# Mutating a nanobody against a dinitrogenase iron-molybdenum cofactor biosynthesis protein

The target was a dinitrogenase iron-molybdenum cofactor biosynthesis protein from Eubacteriales.

Target sequence: MTYRVALASSDGIVVNRHFGKSEKFQIYEVNDEHEAKFIEERENTPSCQEFEHSEEALLKTIKVIKDCRVVFVSRIGAGAYDELRRHGIEAFEMVREVNEIIEKLKKTNIKYLS

Starting nanobody, numbered sequentially along the chain: QVQLQESGGGLVQAGGSLRLSCAASGRSISDYGTGWFRQAPGKEREFVAAVDGRFGNTYYADSVKGRFTISRDNAKNTVFLQMNSLKPEDTAVYYCAGGAKLGGPLSEEFYDYWGKGTQVTVSS

A model of the two together, with the target as the first chain:
Amino acid sequence: MTYRVALASSDGIVVNRHFGKSEKFQIYEVNDEHEAKFIEERENTPSCQEFEHSEEALLKTIKVIKDCRVVFVSRIGAGAYDELRRHGIEAFEMVREVNEIIEKLKKTNIKYLS
Amino acid sequence: QVQLQESGGGLVQAGGSLRLSCAASGRSISDYGTGWFRQAPGKEREFVAAVDGRFGNTYYADSVKGRFTISRDNAKNTVFLQMNSLKPEDTAVYYCAGGAKLGGPLSEEFYDYWGKGTQVTVSS
């Protein structure tokens, strides 16, 4: 089973961005043979700005990562979390190094994601 | 900083009930996800149930769904596992675990804090 992972990171090293404020997502691909590879960095226009929330902007951000099964962020609001789950994406709040998270995922059976 | 201590284990007849408690210290359980894992002799430790710290969503392994209920009391900083309709297959050491997470990963690799475990024995 192969799946994609999005990580909200400003520097590609640490998951350090709130989902709604993330300008970049690191995309990795992980399989059930304990392998992982970096795919690309995806640009995003943040959905949570100082002006006001936009459902259209939230859906645009979700579209950026719609091929991913999971997303790692430093923080996420209840509304965004619910919307991600409706799109089959499980969100995790975790401030850690990207490589640490990927190594742990290589050891994980993700059958719970359904 | 976080320490977890399980209690409530013991010997019970098949069909009976037990309630496990996990007393947490250091940080509020509303700030991290908590869960229960179990390990039977000669087997790998397996996921049982979890509740996330942010929204209170609960997750259950298929083998316990409908029989076990995870809950928490934030004022007492304690997580509970109510185990009903117990079967001999539920015999194991039960561990309370905590991690900085939202959602429901089943892998123990994402849990940073672990209790010492409490034995549950279900006799036929």

All structures and binding outcomes here were computed, not measured.

## Step 1: L106->Q/S107->Q

With L106->Q/S107->Q in CDR3, the binder ended up with better predicted binding. S107 had packed against and hydrogen-bonded to target T108. The longer Q107 kept that packing, reached target Y112 and hydrogen-bonded to its backbone. Q106 grazed target Y112 and S114, where leucine had made no lasting contact.

Elsewhere, binder F110 gained packing on target F92 and binder D112 a salt bridge to target K104, while binder Y59 lost its hydrogen bond to target Y81. Neither mutation could be credited alone, and both entered the running best.

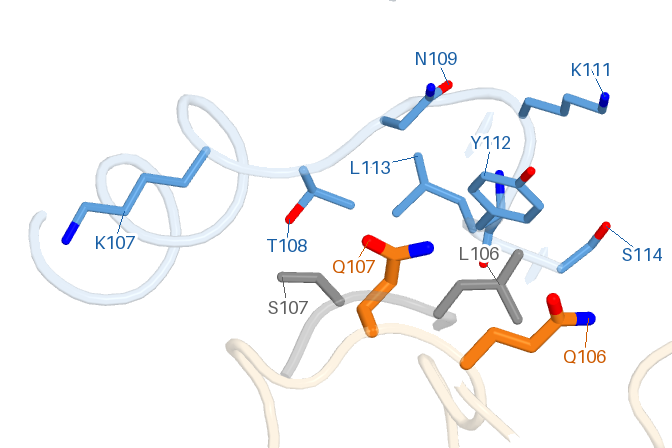
L106->Q/S107->Q, with old side chains in gray, new ones in orange and target residues, including T108, Y112 and S114, in blue. Dashes in these pictures mark polar contacts in a single prediction; the text goes by what most predictions agree on, which may be fewer bonds.

## Step 2: E109->W

Predicted binding went down with E109->W in CDR3. Glutamate had rested on target K107, with a backbone hydrogen bond to target K104. Tryptophan instead lay against target M94, K104 and L105 and hydrogen-bonded to T108. Binder F110 and D112 lost their contacts with target K104, suggesting that the large ring competed for a surface already in use.

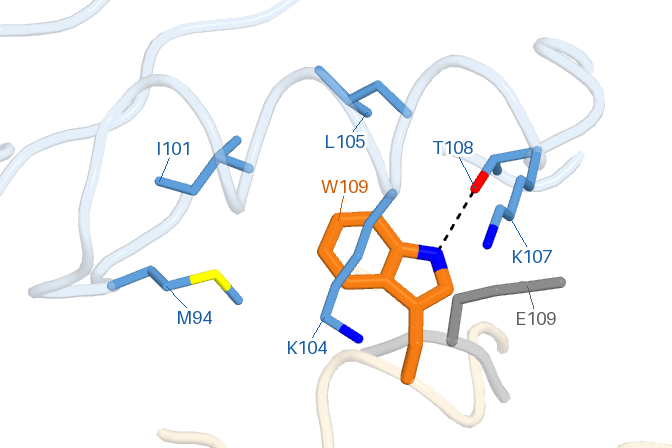
E109->W with target M94, K104, L105, K107 and T108.

## Step 3: D31->E/E109->W

The D31->E/E109->W variant was predicted to bind less tightly than the running best. Neither acid at CDR1 position 31 held a contact with the target. W109 again settled on target M94 and K104, and binder F110 and D112 again lost their hold on K104. The repeated pattern pointed to tryptophan as the likely cause.

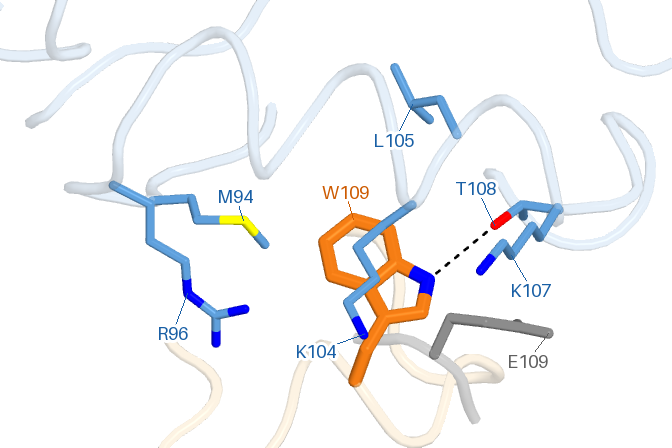
E109->W with target M94, R96, K104 and T108.

## Step 4: Q107->P/E109->L/Y111->F

The CDR3 variant Q107->P/E109->L/Y111->F was expected to show much weaker binding than the running best. P107 packed against target F92 and T108 but gave up glutamine's contacts with target Y112. L109 kept the contacts glutamate had made, and binder position 111 stayed off the interface. Proline may have strained the loop, or losing an acid near target lysines may have mattered, but the effects could not be separated.

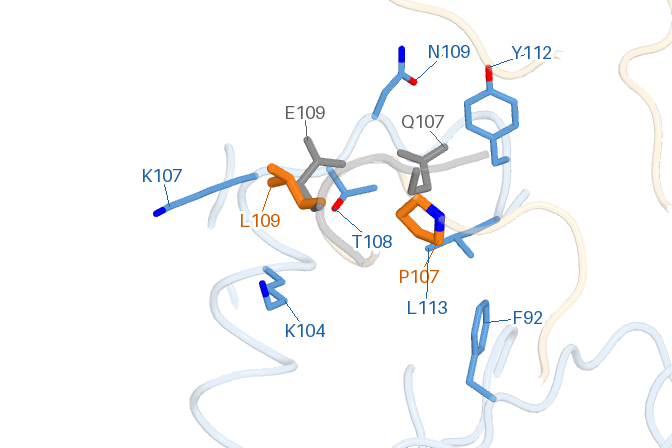
Q107->P/E109->L with target F92, K104, K107, T108 and Y112.

## Step 5: L102->I/D112->S

As for L102->I/D112->S, the binder ended up far worse in predicted binding, and the complex could not be modelled reliably. In CDR3, L102 had packed against target Y81 and E93, with a backbone-to-backbone hydrogen bond to E93. Binder D112 had formed salt bridges with target R96 and K104, which neutral serine could not supply. Either change might have been responsible.

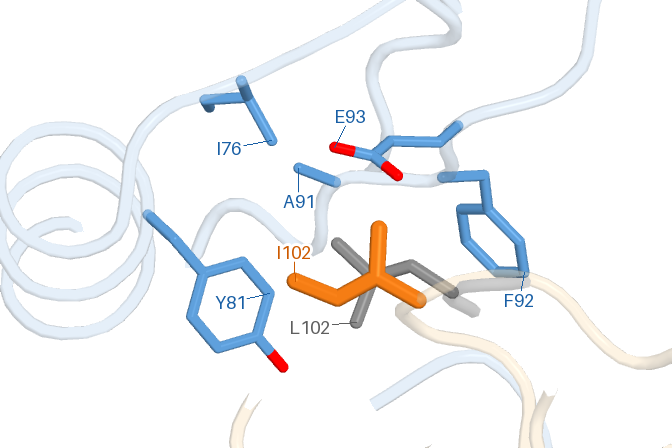
L102->I with target Y81, A91, F92 and E93.

## Step 6: Y32->F/A100->P/P105->L

With Y32->F/A100->P/P105->L, predicted binding went up. In CDR3, A100 had only brushed target E93 and M94, whereas P100 packed against M94. Binder positions 32, in CDR1, and 105, in CDR3, had no persistent target contact before or after.

Binder N57 gained a hydrogen bond to target Y81. Binder F110 gained a backbone hydrogen bond to target R96 while leaving target F72 and F92. Relocating a proline may have reshaped the loop favorably, though no mutation was isolated. All three were carried forward.

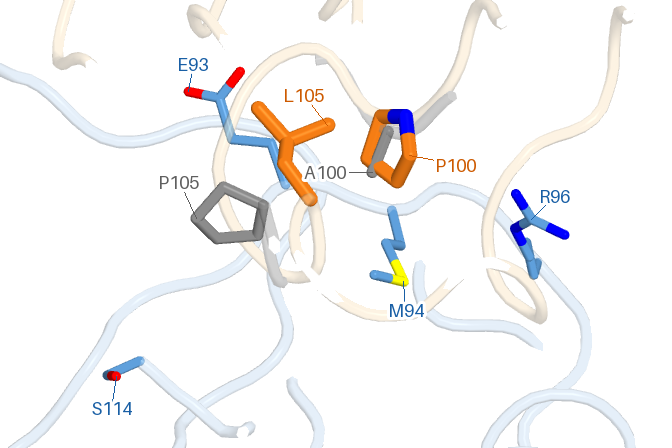
A100->P/P105->L with target E93, M94, R96 and S114.

## Step 7: L102->F

Taken alone, L102->F was predicted to make binding far less tight than in the running best. Phenylalanine kept leucine's contacts with target Y81 and E93 and added target A91, but binder N57 lost its hydrogen bond to Y81. The wider, rigid ring may have fitted poorly despite touching more of the target.

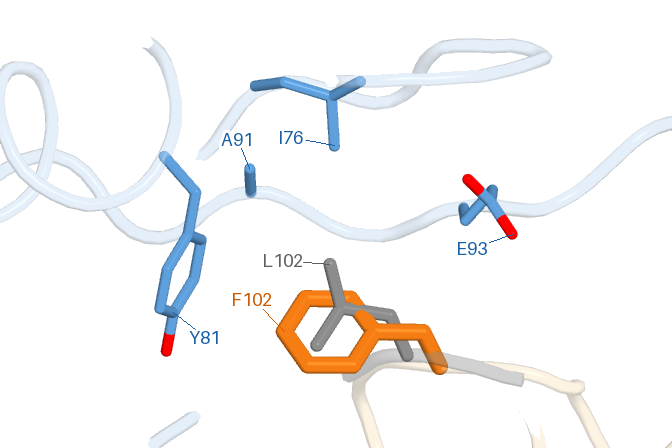
L102->F with target I76, Y81, A91 and E93.

## Step 8: G103->R

The G103->R variant was expected to show far weaker binding than the running best. This CDR3 glycine had skimmed target A91, F92 and M94. Arginine formed a salt bridge with target E90, lay against F92 and hydrogen-bonded to the backbone of L113 and S114. The bond between binder N57 and target Y81 disappeared. The new contacts apparently could not replace glycine's small size or backbone freedom.

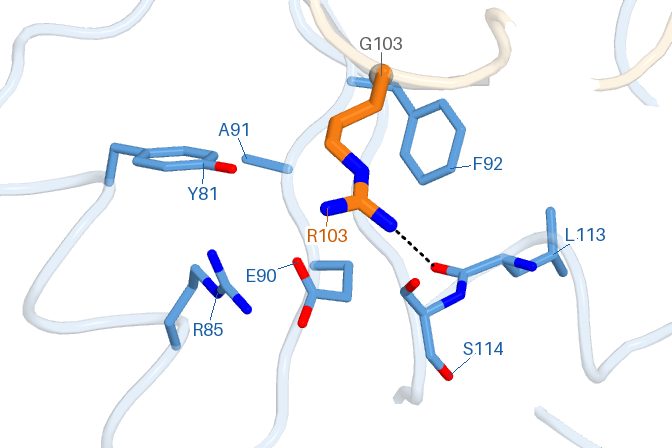
G103->R with target E90, F92, L113 and S114.

## Step 9: L102->I

With L102->I by itself, the binder ended up with far worse predicted binding. Isoleucine preserved leucine's contacts with target Y81 and E93. However, binder R54 stopped packing against target E93, and binder F110 lost its backbone hydrogen bond to target R96. Branching closer to the backbone may have shifted the loop, and this mutation could also have contributed to the drop in step 5.

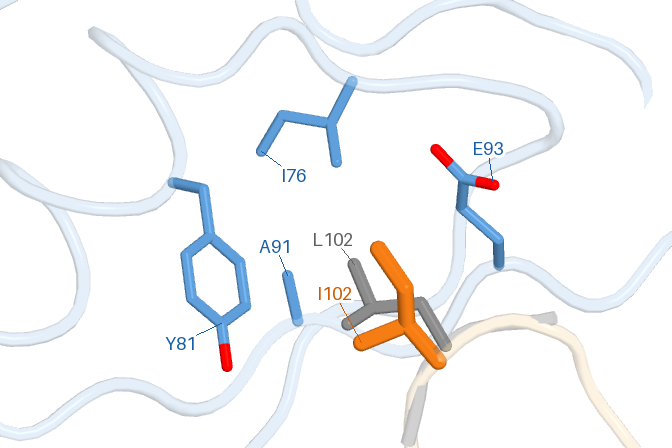
L102->I with target I76, Y81, A91 and E93.

## Step 10: G103->D

Predicted binding fell sharply with G103->D. In place of glycine's light touch, aspartate packed against target Y81 and F92, hydrogen-bonded to Y81 and formed a salt bridge with R85. It also sat near the like-charged target E90, and binder N57 lost its bond to target Y81. Since both charges fared badly here, losing glycine seemed a better explanation than repulsion alone.

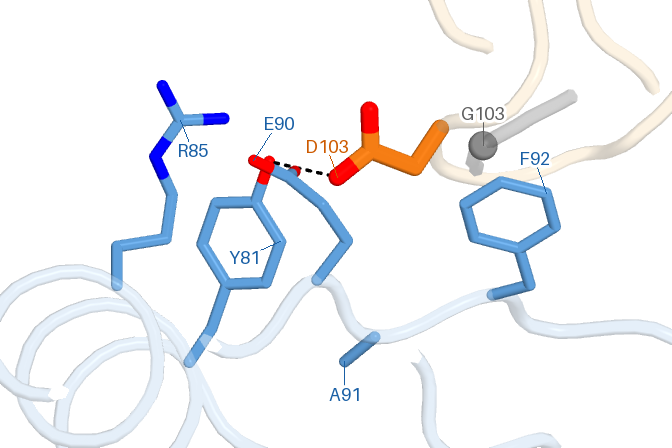
G103->D with target Y81, R85, E90 and F92.

## Step 11: N57->S/G103->S

The N57->S/G103->S variant was predicted to bind much less tightly than the running best. In CDR2, the shorter S57 lost asparagine's hydrogen bond to target Y81. S103 merely grazed target F92, without glycine's light contacts to A91 and M94. The result fitted a preference for glycine, although either mutation could have contributed.

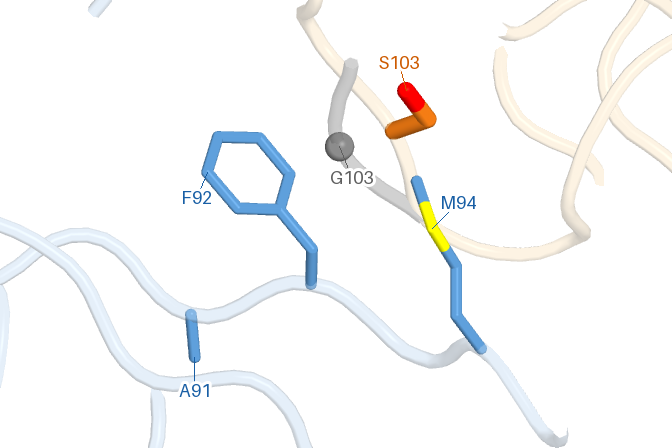
G103->S with target A91, F92 and M94.

## Step 12: G103->F/Q106->L

Much weaker binding than the running best was expected for G103->F/Q106->L, and no dependable bound arrangement emerged. Binder G103 had lain lightly along the target strand around F92, and binder Q106 had brushed target Y112 and S114. A bulky ring at 103 was a plausible cause, but there were no new contacts to check this against.

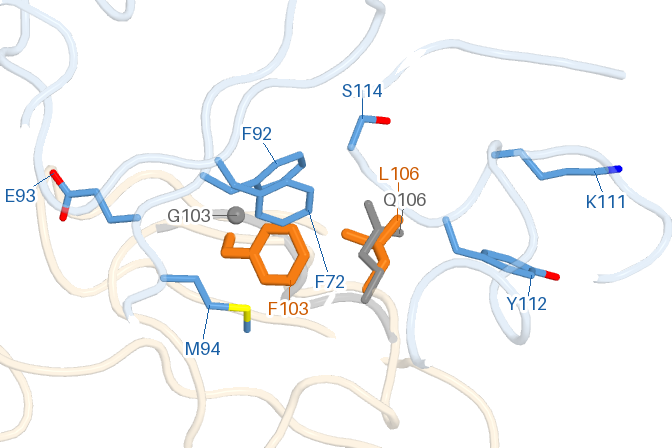
G103->F/Q106->L with target F92, M94, Y112 and S114.

## Step 13: G103->A

As for G103->A, the binder ended up binding far worse in the prediction. Alanine pressed against target E90 and F92, while the hydrogen bonds from binder N57 to target Y81 and from the binder F110 backbone to target R96 were lost. Even a methyl group was costly, suggesting that the loop needed a very close approach or a backbone shape that favors glycine.

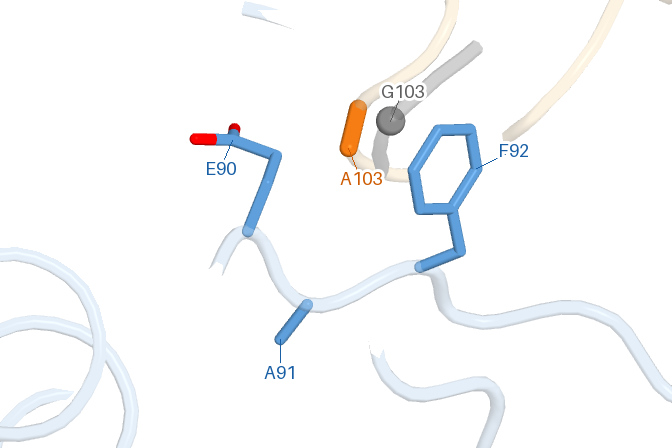
G103->A with target E90, A91 and F92.

## Step 14: Q107->S

With Q107->S, a return to the starting residue, predicted binding went up. Serine gave up glutamine's contacts with target Y112, kept the packing on target T108 and restored the hydrogen bond to it. Binder Q106 now packed against target Y112, although binder R54 lost its packing on target R75.

The short hydroxyl side chain seemed to suit the nearby threonine while leaving the tyrosine to Q106. This hinted that L106->Q had driven the gain in step 1, though the surrounding loop had since changed. S107 entered the running best.

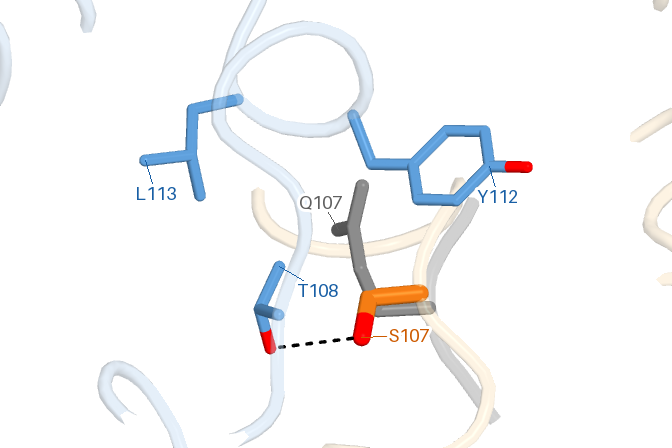
Q107->S with target T108, Y112 and L113.

## Step 15: L102->K/E109->L

The L102->K/E109->L variant was predicted to hold the target far less tightly than the running best. K102 kept leucine's contacts and added a hydrogen bond to target Y81 and a salt bridge to target E90. L109 retained the contacts with target K104 and K107. Binder N57 lost its bond to target Y81, and binder S107 its packing on target T108. Partly burying a charge at 102 may have been costly, but E109->L could not be excluded.

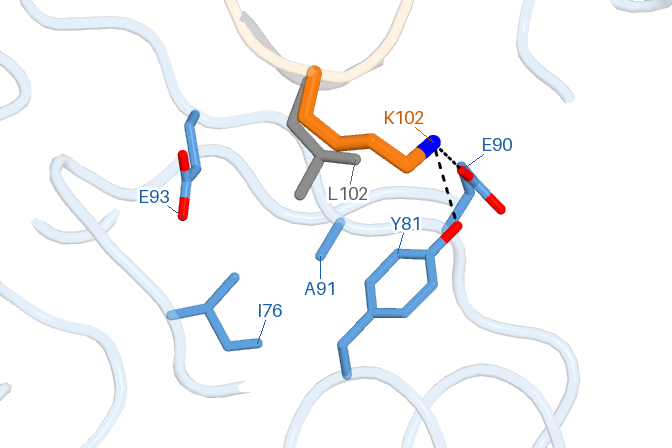
L102->K with target Y81, E90 and E93.

## Step 16: G104->A

The G104->A variant was expected to show binding on par with the running best. This CDR3 glycine had just reached target F92 and M94, whereas alanine packed against F92. Binder K101 also came near the like-charged target R75. Unlike its neighbor at 103, this position seemed to have room for a methyl group, but the mutation was not kept.

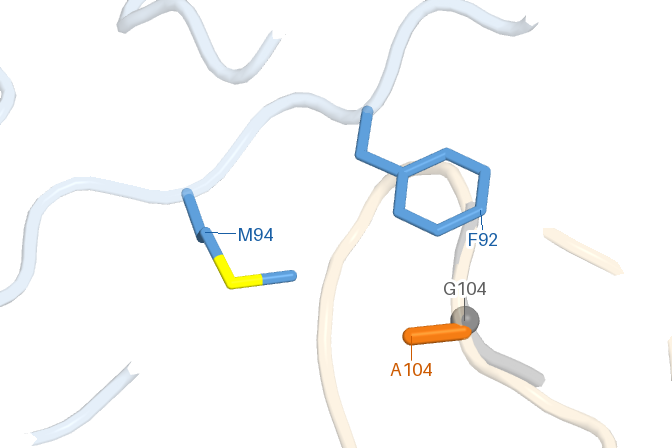
G104->A with target F92 and M94.

## Step 17: D112->N

With D112->N, the binder ended up with worse predicted binding. Aspartate's salt bridge to target R96 gave way to faint contact with target R96 and K104, and binder S107 lost its packing on target T108. Because asparagine is similar in size but neutral, the negative charge probably mattered.

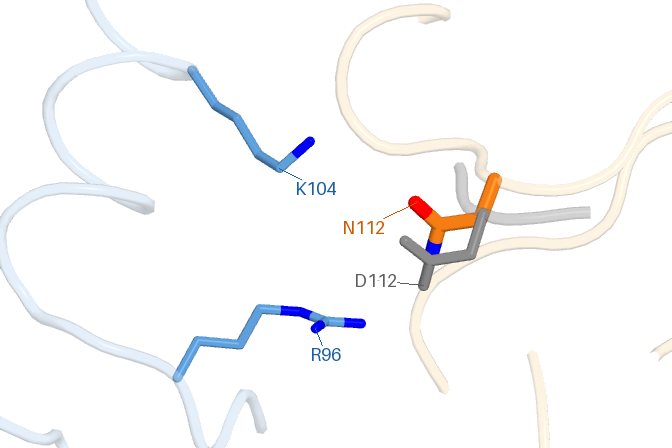
D112->N with target R96 and K104.

## Step 18: S107->F/F110->W

Predicted binding went down with S107->F/F110->W in CDR3. F107 spread over target T108, N109, I110, Y112 and L113 but lacked serine's hydrogen bond. W110 kept phenylalanine's packing on target M94, K104 and L105, added F72, F92 and I101, and hydrogen-bonded to T108. It lost the backbone bond to target R96.

Binder Y59 replaced N57 as the partner of target Y81, binder Q106 stopped packing on target Y112, and binder E109 lost its backbone bond to target K104. The larger rings may have gained surface at the expense of better-placed contacts.

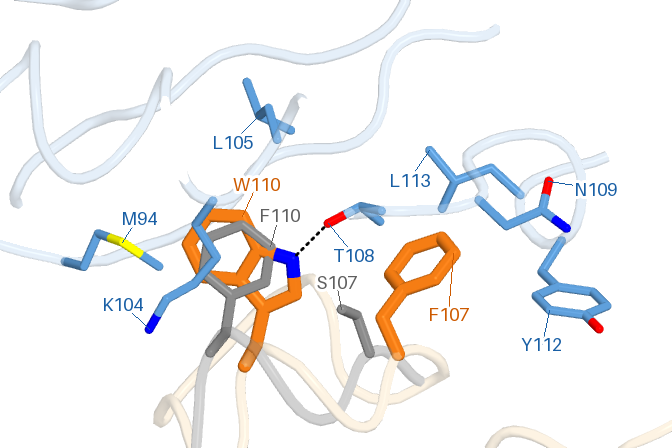
S107->F/F110->W with target M94, K104, L105, T108 and Y112.

## Step 19: L102->D/F110->P/D112->H

The L102->D/F110->P/D112->H variant was predicted to bind far less tightly than the running best and could not be placed on the target with confidence. It replaced the leucine against target Y81 and E93, the ring against target M94, K104 and L105, and the acid paired with target R96. Together these changes probably removed too much of the interface.

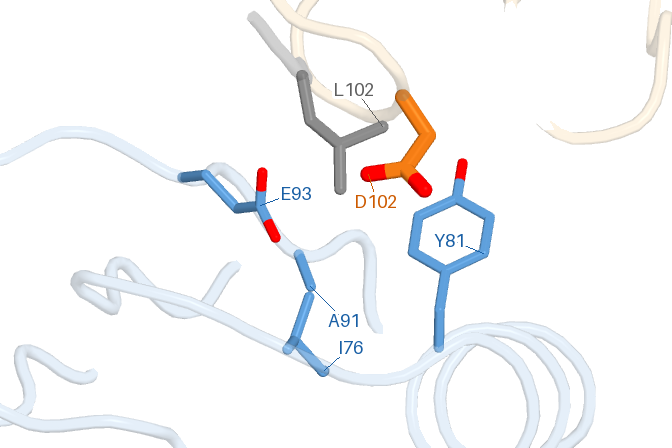
L102->D with target I76, Y81, A91 and E93.

## The final design

The best design overall came from step 14. It carried Y32->F/A100->P/P105->L/L106->Q, with position 107 back at serine. It was predicted to bind far better than the starting nanobody, and its interface was modelled with confidence.

Final sequence: QVQLQESGGGLVQAGGSLRLSCAASGRSISDFGTGWFRQAPGKEREFVAAVDGRFGNTYYADSVKGRFTISRDNAKNTVFLQMNSLKPEDTAVYYCAGGPKLGGLQSEEFYDYWGKGTQVTVSS

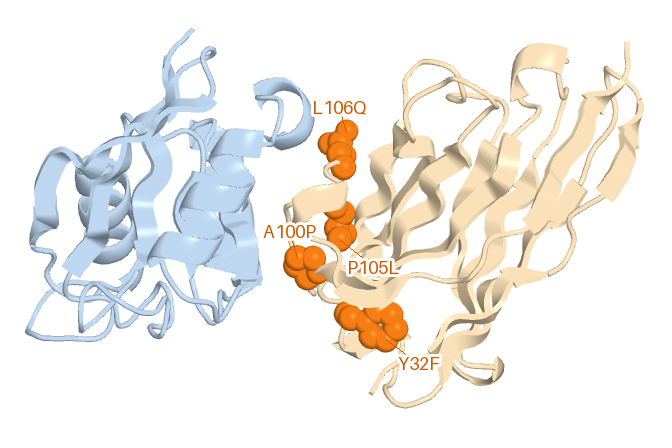
The final complex, with the target in pale blue, the binder in pale orange and side chains that differ from the start as orange spheres.

## What this target wants from a binder

The predictions favored a CDR3 fitted closely along the target strand from A91 to M94. That meant leucine at binder position 102, against target Y81 and E93, and glycine at binder position 103. Binder position 104 tolerated alanine. Binder P100 on target M94 and binder Q106 on target Y112 belonged to the best design, though neither was tested alone.

Further along the binder, the predictions favored serine at 107 for target T108 and a negative charge at 112 for target R96. Binder F110 supplied an aromatic ring against target M94, K104 and L105, while binder E109 lay on target K107. In CDR2, R54 formed a salt bridge with target E93, F55 covered target A78 and Y81, and N57 hydrogen-bonded to Y81. Binder R54 and F55 were never varied, and N57 and F110 changed only alongside other mutations.

The predictions disfavored every replacement tried at binder positions 102 and 103, even conservative ones, as well as tryptophan at 109, neutralizing 112, and enlarging 107 and 110 together. Larger side chains often added contacts while predicted binding fell, so preserving the loop's fit appeared to matter more than covering extra surface.